# Fitting a helical minibinder to an Hpt domain

A patch of leucine, isoleucine and phenylalanine bordered by charged and polar groups poses a double problem. A binder has to cover the hydrocarbon closely enough to displace water, while leaving the groups around it either solvated or paired. Here that surface belonged to an Hpt domain-containing protein from Zhongshania, and the binder was a miniprotein of 66 residues.

The target sequence, possibly a single domain of the protein, was: MILDPLRVQDITQNKTKLITALAQLFLSELPDMINAVEHAFKQGDKKALSDNVHRLKSALGNFANSSYYQEVGALERNALEHDAAQWQQDWLTAKEKLNTLIIELKQMAGL

The starting binder was: MSEAEFLASLFQMVIDYIRRRKLSPERKEELFEVLEELIEILREEGAYDLAEELEEEMEEIKREIQ

Predicted starting complex, target first:
Amino acid sequence: MILDPLRVQDITQNKTKLITALAQLFLSELPDMINAVEHAFKQGDKKALSDNVHRLKSALGNFANSSYYQEVGALERNALEHDAAQWQQDWLTAKEKLNTLIIELKQMAGL
Amino acid sequence: MSEAEFLASLFQMVIDYIRRRKLSPERKEELFEVLEELIEILREEGAYDLAEELEEEMEEIKREIQ
Repeated sequence: MILDPLRVQDITQNKTKLITALAQLFLSELPDMINAVEHAFKQGDKKALSDNVHRLKSALGNFANSSYYQEVGALERNALEHDAAQWQQDWLTAKEKLNTLIIELKQMAGL
Repeated sequence: MSEAEFLASLFQMVIDYIRRRKLSPERKEELFEVLEELIEILREEGAYDLAEELEEEMEEIKREIQ
């Protein structure tokens, strides 16, 4: 499980409408955040890559478990000094887990 | 992070969305209701100074986009 359901429940007081609204917002923004990361990588713009991964990390930190949050944090740190092939491989692994988070969050939010 | 820090982080995510997107009046109203709910949770948790600060920020955004 990539989602941290206890954190989401604690901070929203388990208010279903609030959980749904916040999940919908995050999920609606996620494609743009992913595209920004991948565009910056394609352009070789290491600063933009780091900034865009940071944005993604900050947004998902409210929903994801600490282990996944730290995994994305490593992608941010490695964006400035990376082997491009290794970074891309690590990104694709993280992206698969992000797809799992999407499914889990949709289930929690009744979407 | 503490519960108050998580709530402030969620508040900021909603604010950033409102500022970045061209939204219908109905969608704006819905998101302001979300912001008000986050502020109320902070008050219930006893974080009165933070709740007041975030309420002021919410009112500023309302003026900015109206």

Every structure and outcome that follows came from a computed picture of the interface, and none from a measurement at the bench.

At the outset, the binder's first helix laid Phe6, Leu7, Leu10, Met13, Val14 and Tyr17 across a surface that included the target's Ile11, Leu22, Leu25 and Phe63. Its second helix met the target's Thr12, Gln13 and Leu18. Each mutant was made from the best binder so far, the working design, and compared with it.

## The second helix beside the target's Lys15

With E37F, the predicted association with the target deteriorated sharply. The binder's Glu37 had only grazed the target's Lys15 and Leu18, and the mutant could not be placed reliably. A bulky ring may have been a poor replacement for an acid near a lysine, but there were no new contacts to confirm this.

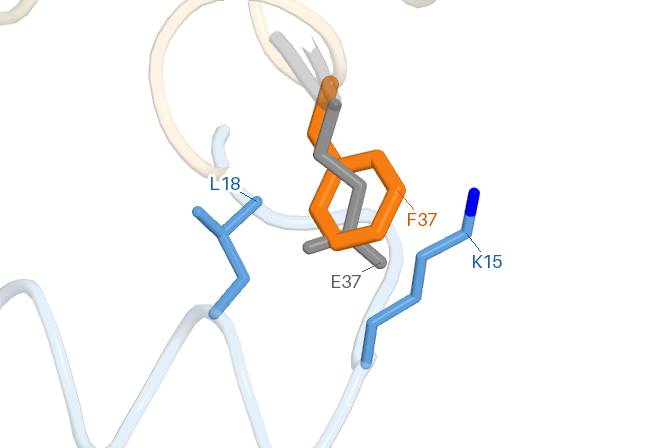
E37F is shown beside the target's Lys15 and Leu18, with the old side chain in gray, the new one in orange and target residues in blue. In every panel, a dashed line is a polar contact in that particular model; the discussion ignores those that don't recur across predictions.

The pair E37V and E44S was predicted to be roughly neutral for binding. The binder's Val37 rested against the target's Lys15, and Ser44 kept the hydrogen bond that Glu44 had made to the target's Gln13. A salt bridge also appeared between the binder's Arg20 and the target's Glu29. Position 37 could apparently do without its charge, which suggested that phenylalanine's size or shape had been the trouble. The starting binder remained the working design.

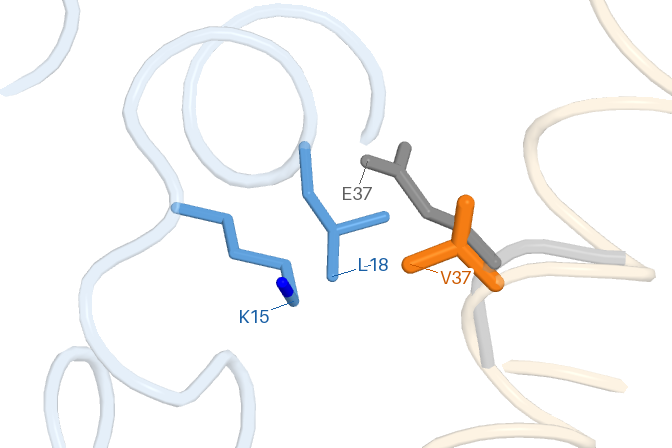
E37V is shown with the target's Lys15 and Leu18.

## The first helix and loop over the target's Leu25 and Glu29

A binder carrying V14I was expected to bind far less strongly. Valine and isoleucine at this first-helix position both lay against the target's Leu25, and the binder's Arg20 again gained its salt bridge, so the contacts did not explain the loss. Perhaps the site had no room for an extra methylene group.

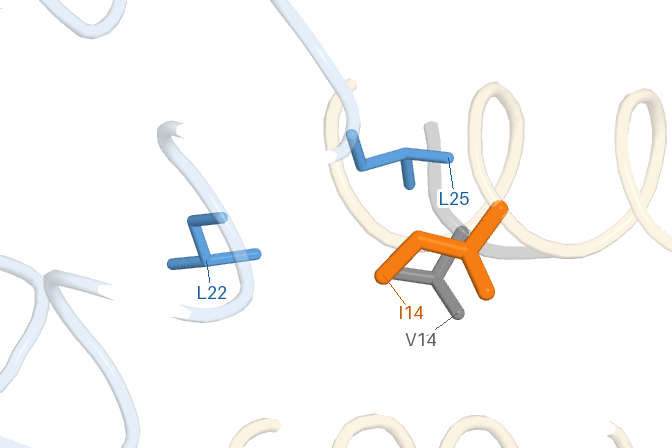
V14I is shown with the target's Leu22 and Leu25.

The modeled complex suggested that R21A with R27Q loosened binding. Arg21, in the binder's loop, had formed a salt bridge with the target's Glu29, while Arg27, in its second helix, had brushed the target's Leu25. Neither replacement held a lasting contact. The lost ion pair seemed the likelier cause, even though the binder's Arg20 now reached Glu29, but the two mutations were never separated.

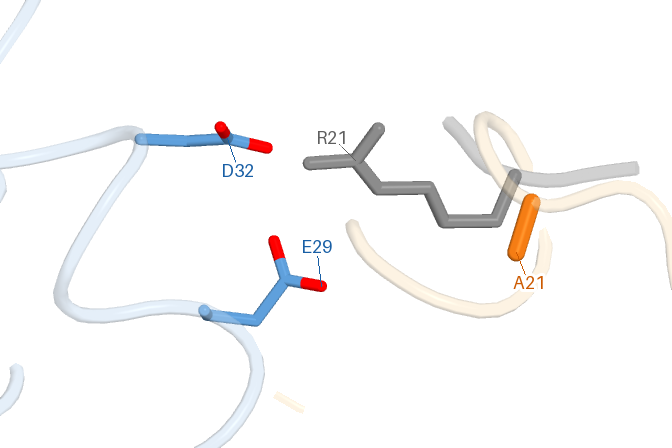
R21A is shown with the target's Glu29 and Asp32.

## The second helix over the target's Leu18

Under L38A, the computed affinity fell steeply. The binder's Leu38 had nestled against the target's Leu18, and with alanine there was no dependable arrangement of the complex. A methyl group probably could not span the gap that leucine had filled.

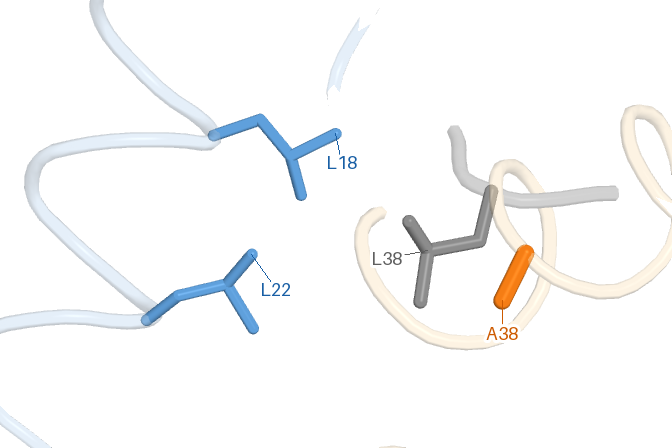
L38A is shown with the target's Leu18 and Leu22.

As far as predicted binding went, V34A with L38I was detrimental. The binder's Ile38 still met the target's Leu18. Its Val34 had lightly touched the target's Leu18, Ala21 and Leu22, whereas Ala34 no longer reached Leu22. Either the smaller residue or isoleucine's different branching could have spoiled the fit, and the reappearance of the binder's Arg20 salt bridge did not compensate. Nothing had yet been carried forward.

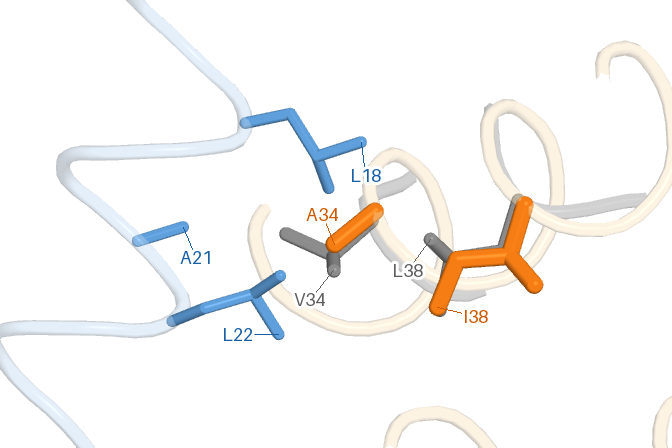
V34A and L38I are shown with the target's Leu18, Ala21 and Leu22.

## The polar borders at the target's Asn62 and Gln13

With S9N, the predicted association improved. Ser9, on the binder's first helix, had hydrogen-bonded to the target's Asn62. Asparagine kept that bond and added one to the backbone of the target's Ser58, plausibly because its amide reaches farther than a hydroxyl. The binder's Arg20 also paired with the target's Glu29, but it had done so in losing mutants too, making the backbone bond the more persuasive explanation. S9N entered the working design.

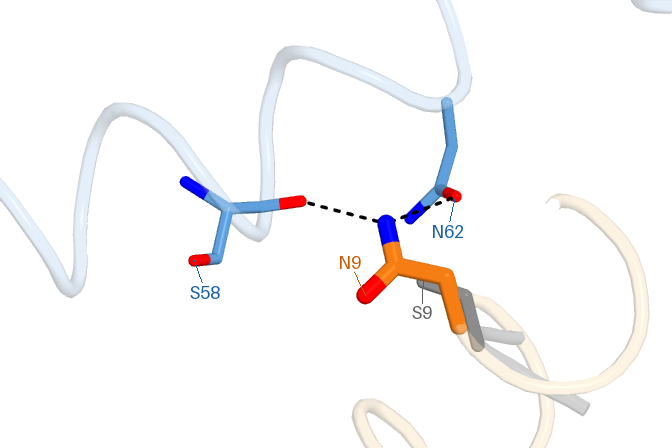
S9N is shown with the target's Ser58 and Asn62.

For this binder, E44D made essentially no difference to modeled binding. The shorter acid preserved the hydrogen bond to the target's Gln13, as serine had earlier, so this contact seemed to accept several polar partners. The working design kept Glu44.

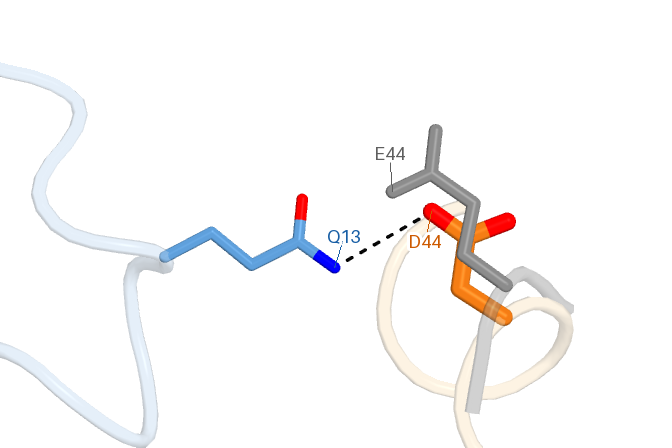
E44D is shown with the target's Gln13.

## The leucines at the center of the site

Given V34P, the binder was expected to hold the target much less strongly. In the working design, Val34 now sat against the target's Leu18. Proline only skimmed Leu18 and Ala21, although the binder's Leu38 gained contact with the target's Leu22. Proline lacks the backbone hydrogen that a helix uses for bonding, so it may have distorted the second helix as well as thinning the contact.

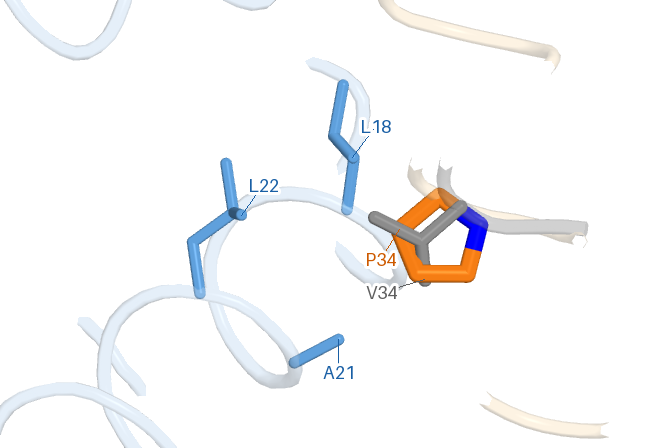
V34P is shown with the target's Leu18, Ala21 and Leu22.

The modeling suggested that V14K greatly loosened binding. The binder's Val14 had covered the target's Leu25, and the lysine mutant found no convincing position on the target. Burying a charge against leucine is costly. Since isoleucine had also fared badly, size may have mattered here along with polarity.

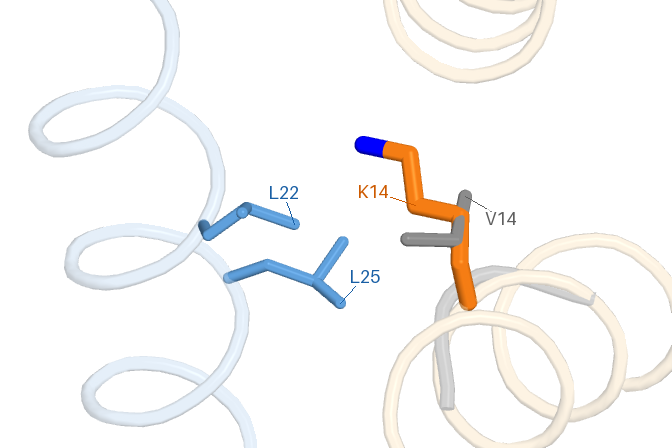
V14K, laid onto the earlier design's pose, is shown with the target's Leu22 and Leu25.

Under E37Q and L38G together, the predicted affinity dropped a long way. By this stage the binder's Glu37 formed a salt bridge with the target's Lys15, while Leu38 still lay on the target's Leu18. The mutant's placement was too uncertain to interpret. Glutamine removed the charge, and glycine removed the side chain while probably weakening the helix. The earlier L38A result pointed toward position 38, without settling the blame.

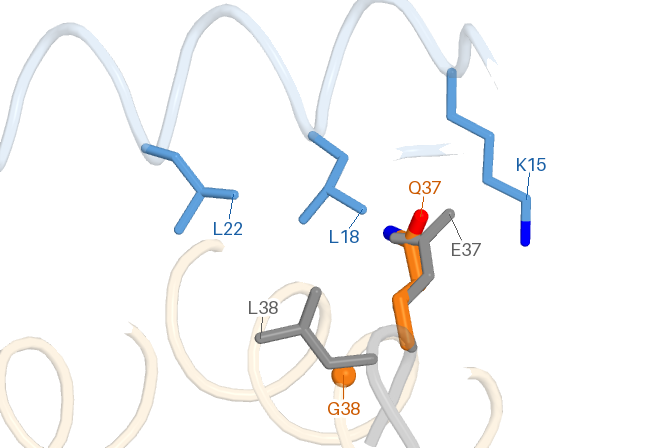
E37Q and L38G are shown with the target's Lys15, Leu18 and Leu22.

## The two ends of the first helix

For computed binding, R20Y was severely detrimental. The binder's Arg20 had paired with the target's Glu29 while lying near the like charge of the target's Arg55. Tyrosine made no persistent contact. The salt bridge was apparently worth more than any relief from repulsion.

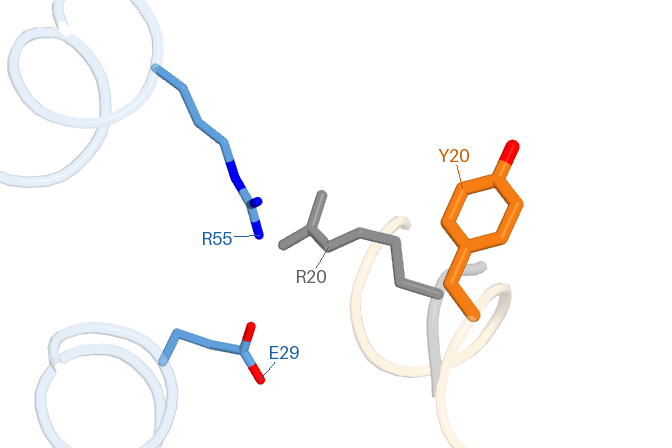
R20Y is shown with the target's Glu29 and Arg55.

With F6N, the modeled association deteriorated. The binder's Phe6 had leaned on the target's Arg7 and Ile11. Asn6 kept Ile11 and gained packing and a backbone hydrogen bond with the target's Asn62, but it lost Arg7, and the binder's Glu3 lost its contact with Ile11. The added polar bond seemingly could not repay the loss of a broad aromatic surface.

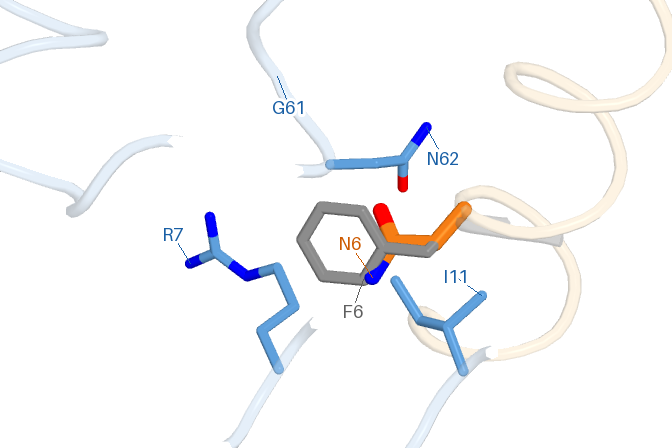
F6N is shown with the target's Arg7, Ile11, Gly61 and Asn62.

## The second helix between the target's Gln13 and Leu18

L38G with E44K was predicted to hinder binding greatly. The binder's Lys44, like the glutamate before it, hydrogen-bonded to the target's Gln13, but Gly38 lost the contact with the target's Leu18. The first helix changed partners too: the binder's Phe6 and Leu10 both left the target's Ile11, Phe6 for the target's Asn62 and Tyr69, and Leu10 for its Phe63. Given the other losses at position 38, the missing leucine may have let the binder shift, although lysine was never tested alone. The working design still carried only S9N.

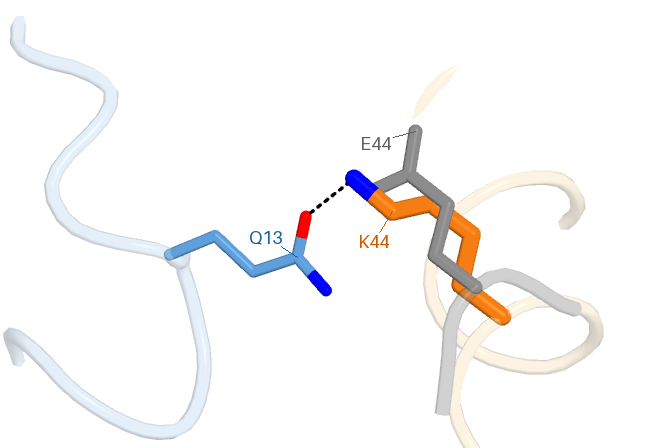
E44K is shown with the target's Gln13.

## The binder's amino terminus

With M1R and F6Y, the binder was expected to bind far more strongly. Its Met1 had made only glancing contact with the target's Tyr69, whereas Arg1 hydrogen-bonded to it. Its Tyr6 retained phenylalanine's packing against the target's Arg7 and Ile11 and added a hydrogen bond to Arg7. Unlike asparagine, tyrosine supplied a polar group without giving up the ring. Either mutation or both could have produced the gain, and both joined the working design.

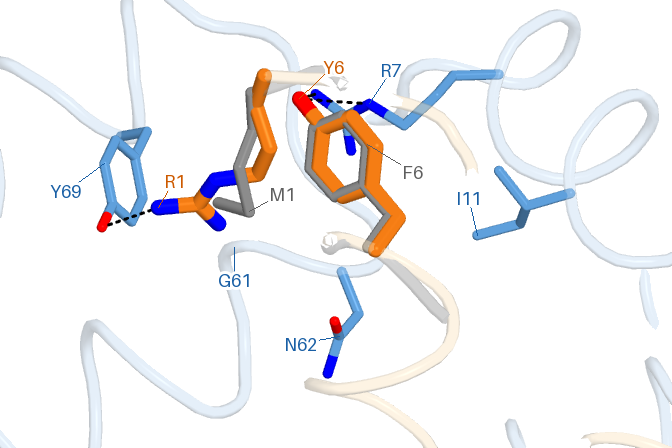
F6Y and M1R are shown with the target's Arg7, Ile11, Gly61, Asn62 and Tyr69.

## The charged edge at the target's Glu29

The modeled complex suggested that R20K left binding about where it was. Like arginine, the binder's Lys20 formed a salt bridge with the target's Glu29 and stayed close to the target's Arg55. Taken with the tyrosine result, this implied that positive charge mattered more than the particular group carrying it. Arg20 was retained.

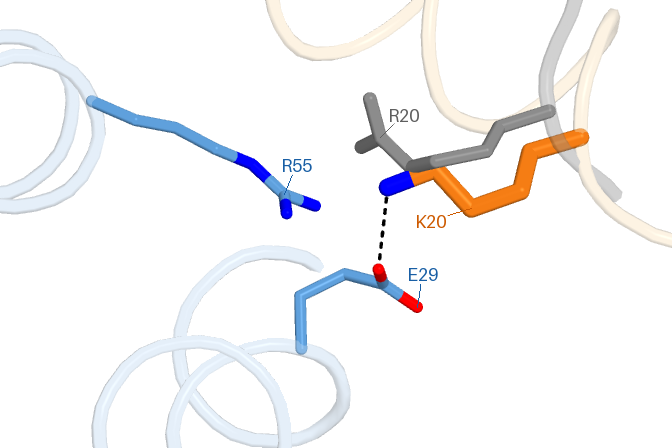
R20K is shown with the target's Glu29 and Arg55.

## The interface as a whole

The best design overall carried M1R, F6Y and S9N. It was predicted to bind far better than the starting binder, and its interface was modeled with confidence.

Its sequence was: RSEAEYLANLFQMVIDYIRRRKLSPERKEELFEVLEELIEILREEGAYDLAEELEEEMEEIKREIQ

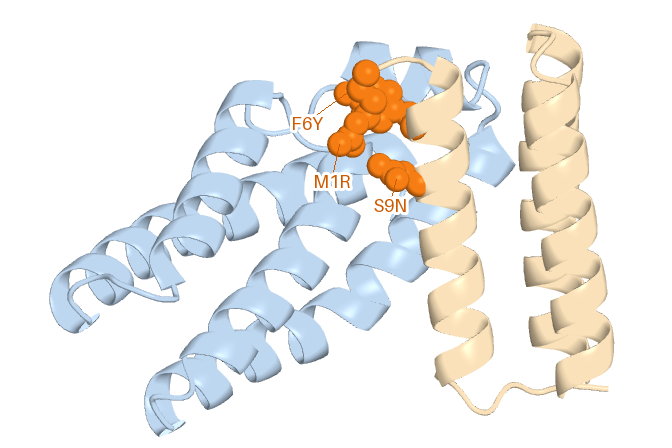
The whole final complex is shown with the target in pale blue, the binder in pale orange and the side chains changed by M1R, F6Y and S9N as orange spheres.

The predictions favored a closely fitted nonpolar center, with the binder's compact Val14 on the target's Leu25, its Leu38 on the target's Leu18, and valine retained at position 34. The binder's Leu10, Met13, Tyr17 and Ile41 also lined the interface, but their preferences went untested.

Around that center, the predictions favored hydrogen bonds added without sacrificing packing, as with the binder's Tyr6 and Arg1 together. Asparagine was preferred to serine at position 9, although its hydrogen bonds were not evident in the final complex. Positive side chains at binder position 20, and probably 21, suited the target's Glu29. Position 44 tolerated several polar residues, and position 37 accepted glutamate or, alongside Ser44, valine.

The changes to avoid in the binder, by these predictions, were a larger or charged residue at position 14, a smaller one at 38, proline at 34, phenylalanine at 37, and loss of either the ring at 6 or the positive charges facing the target's Glu29.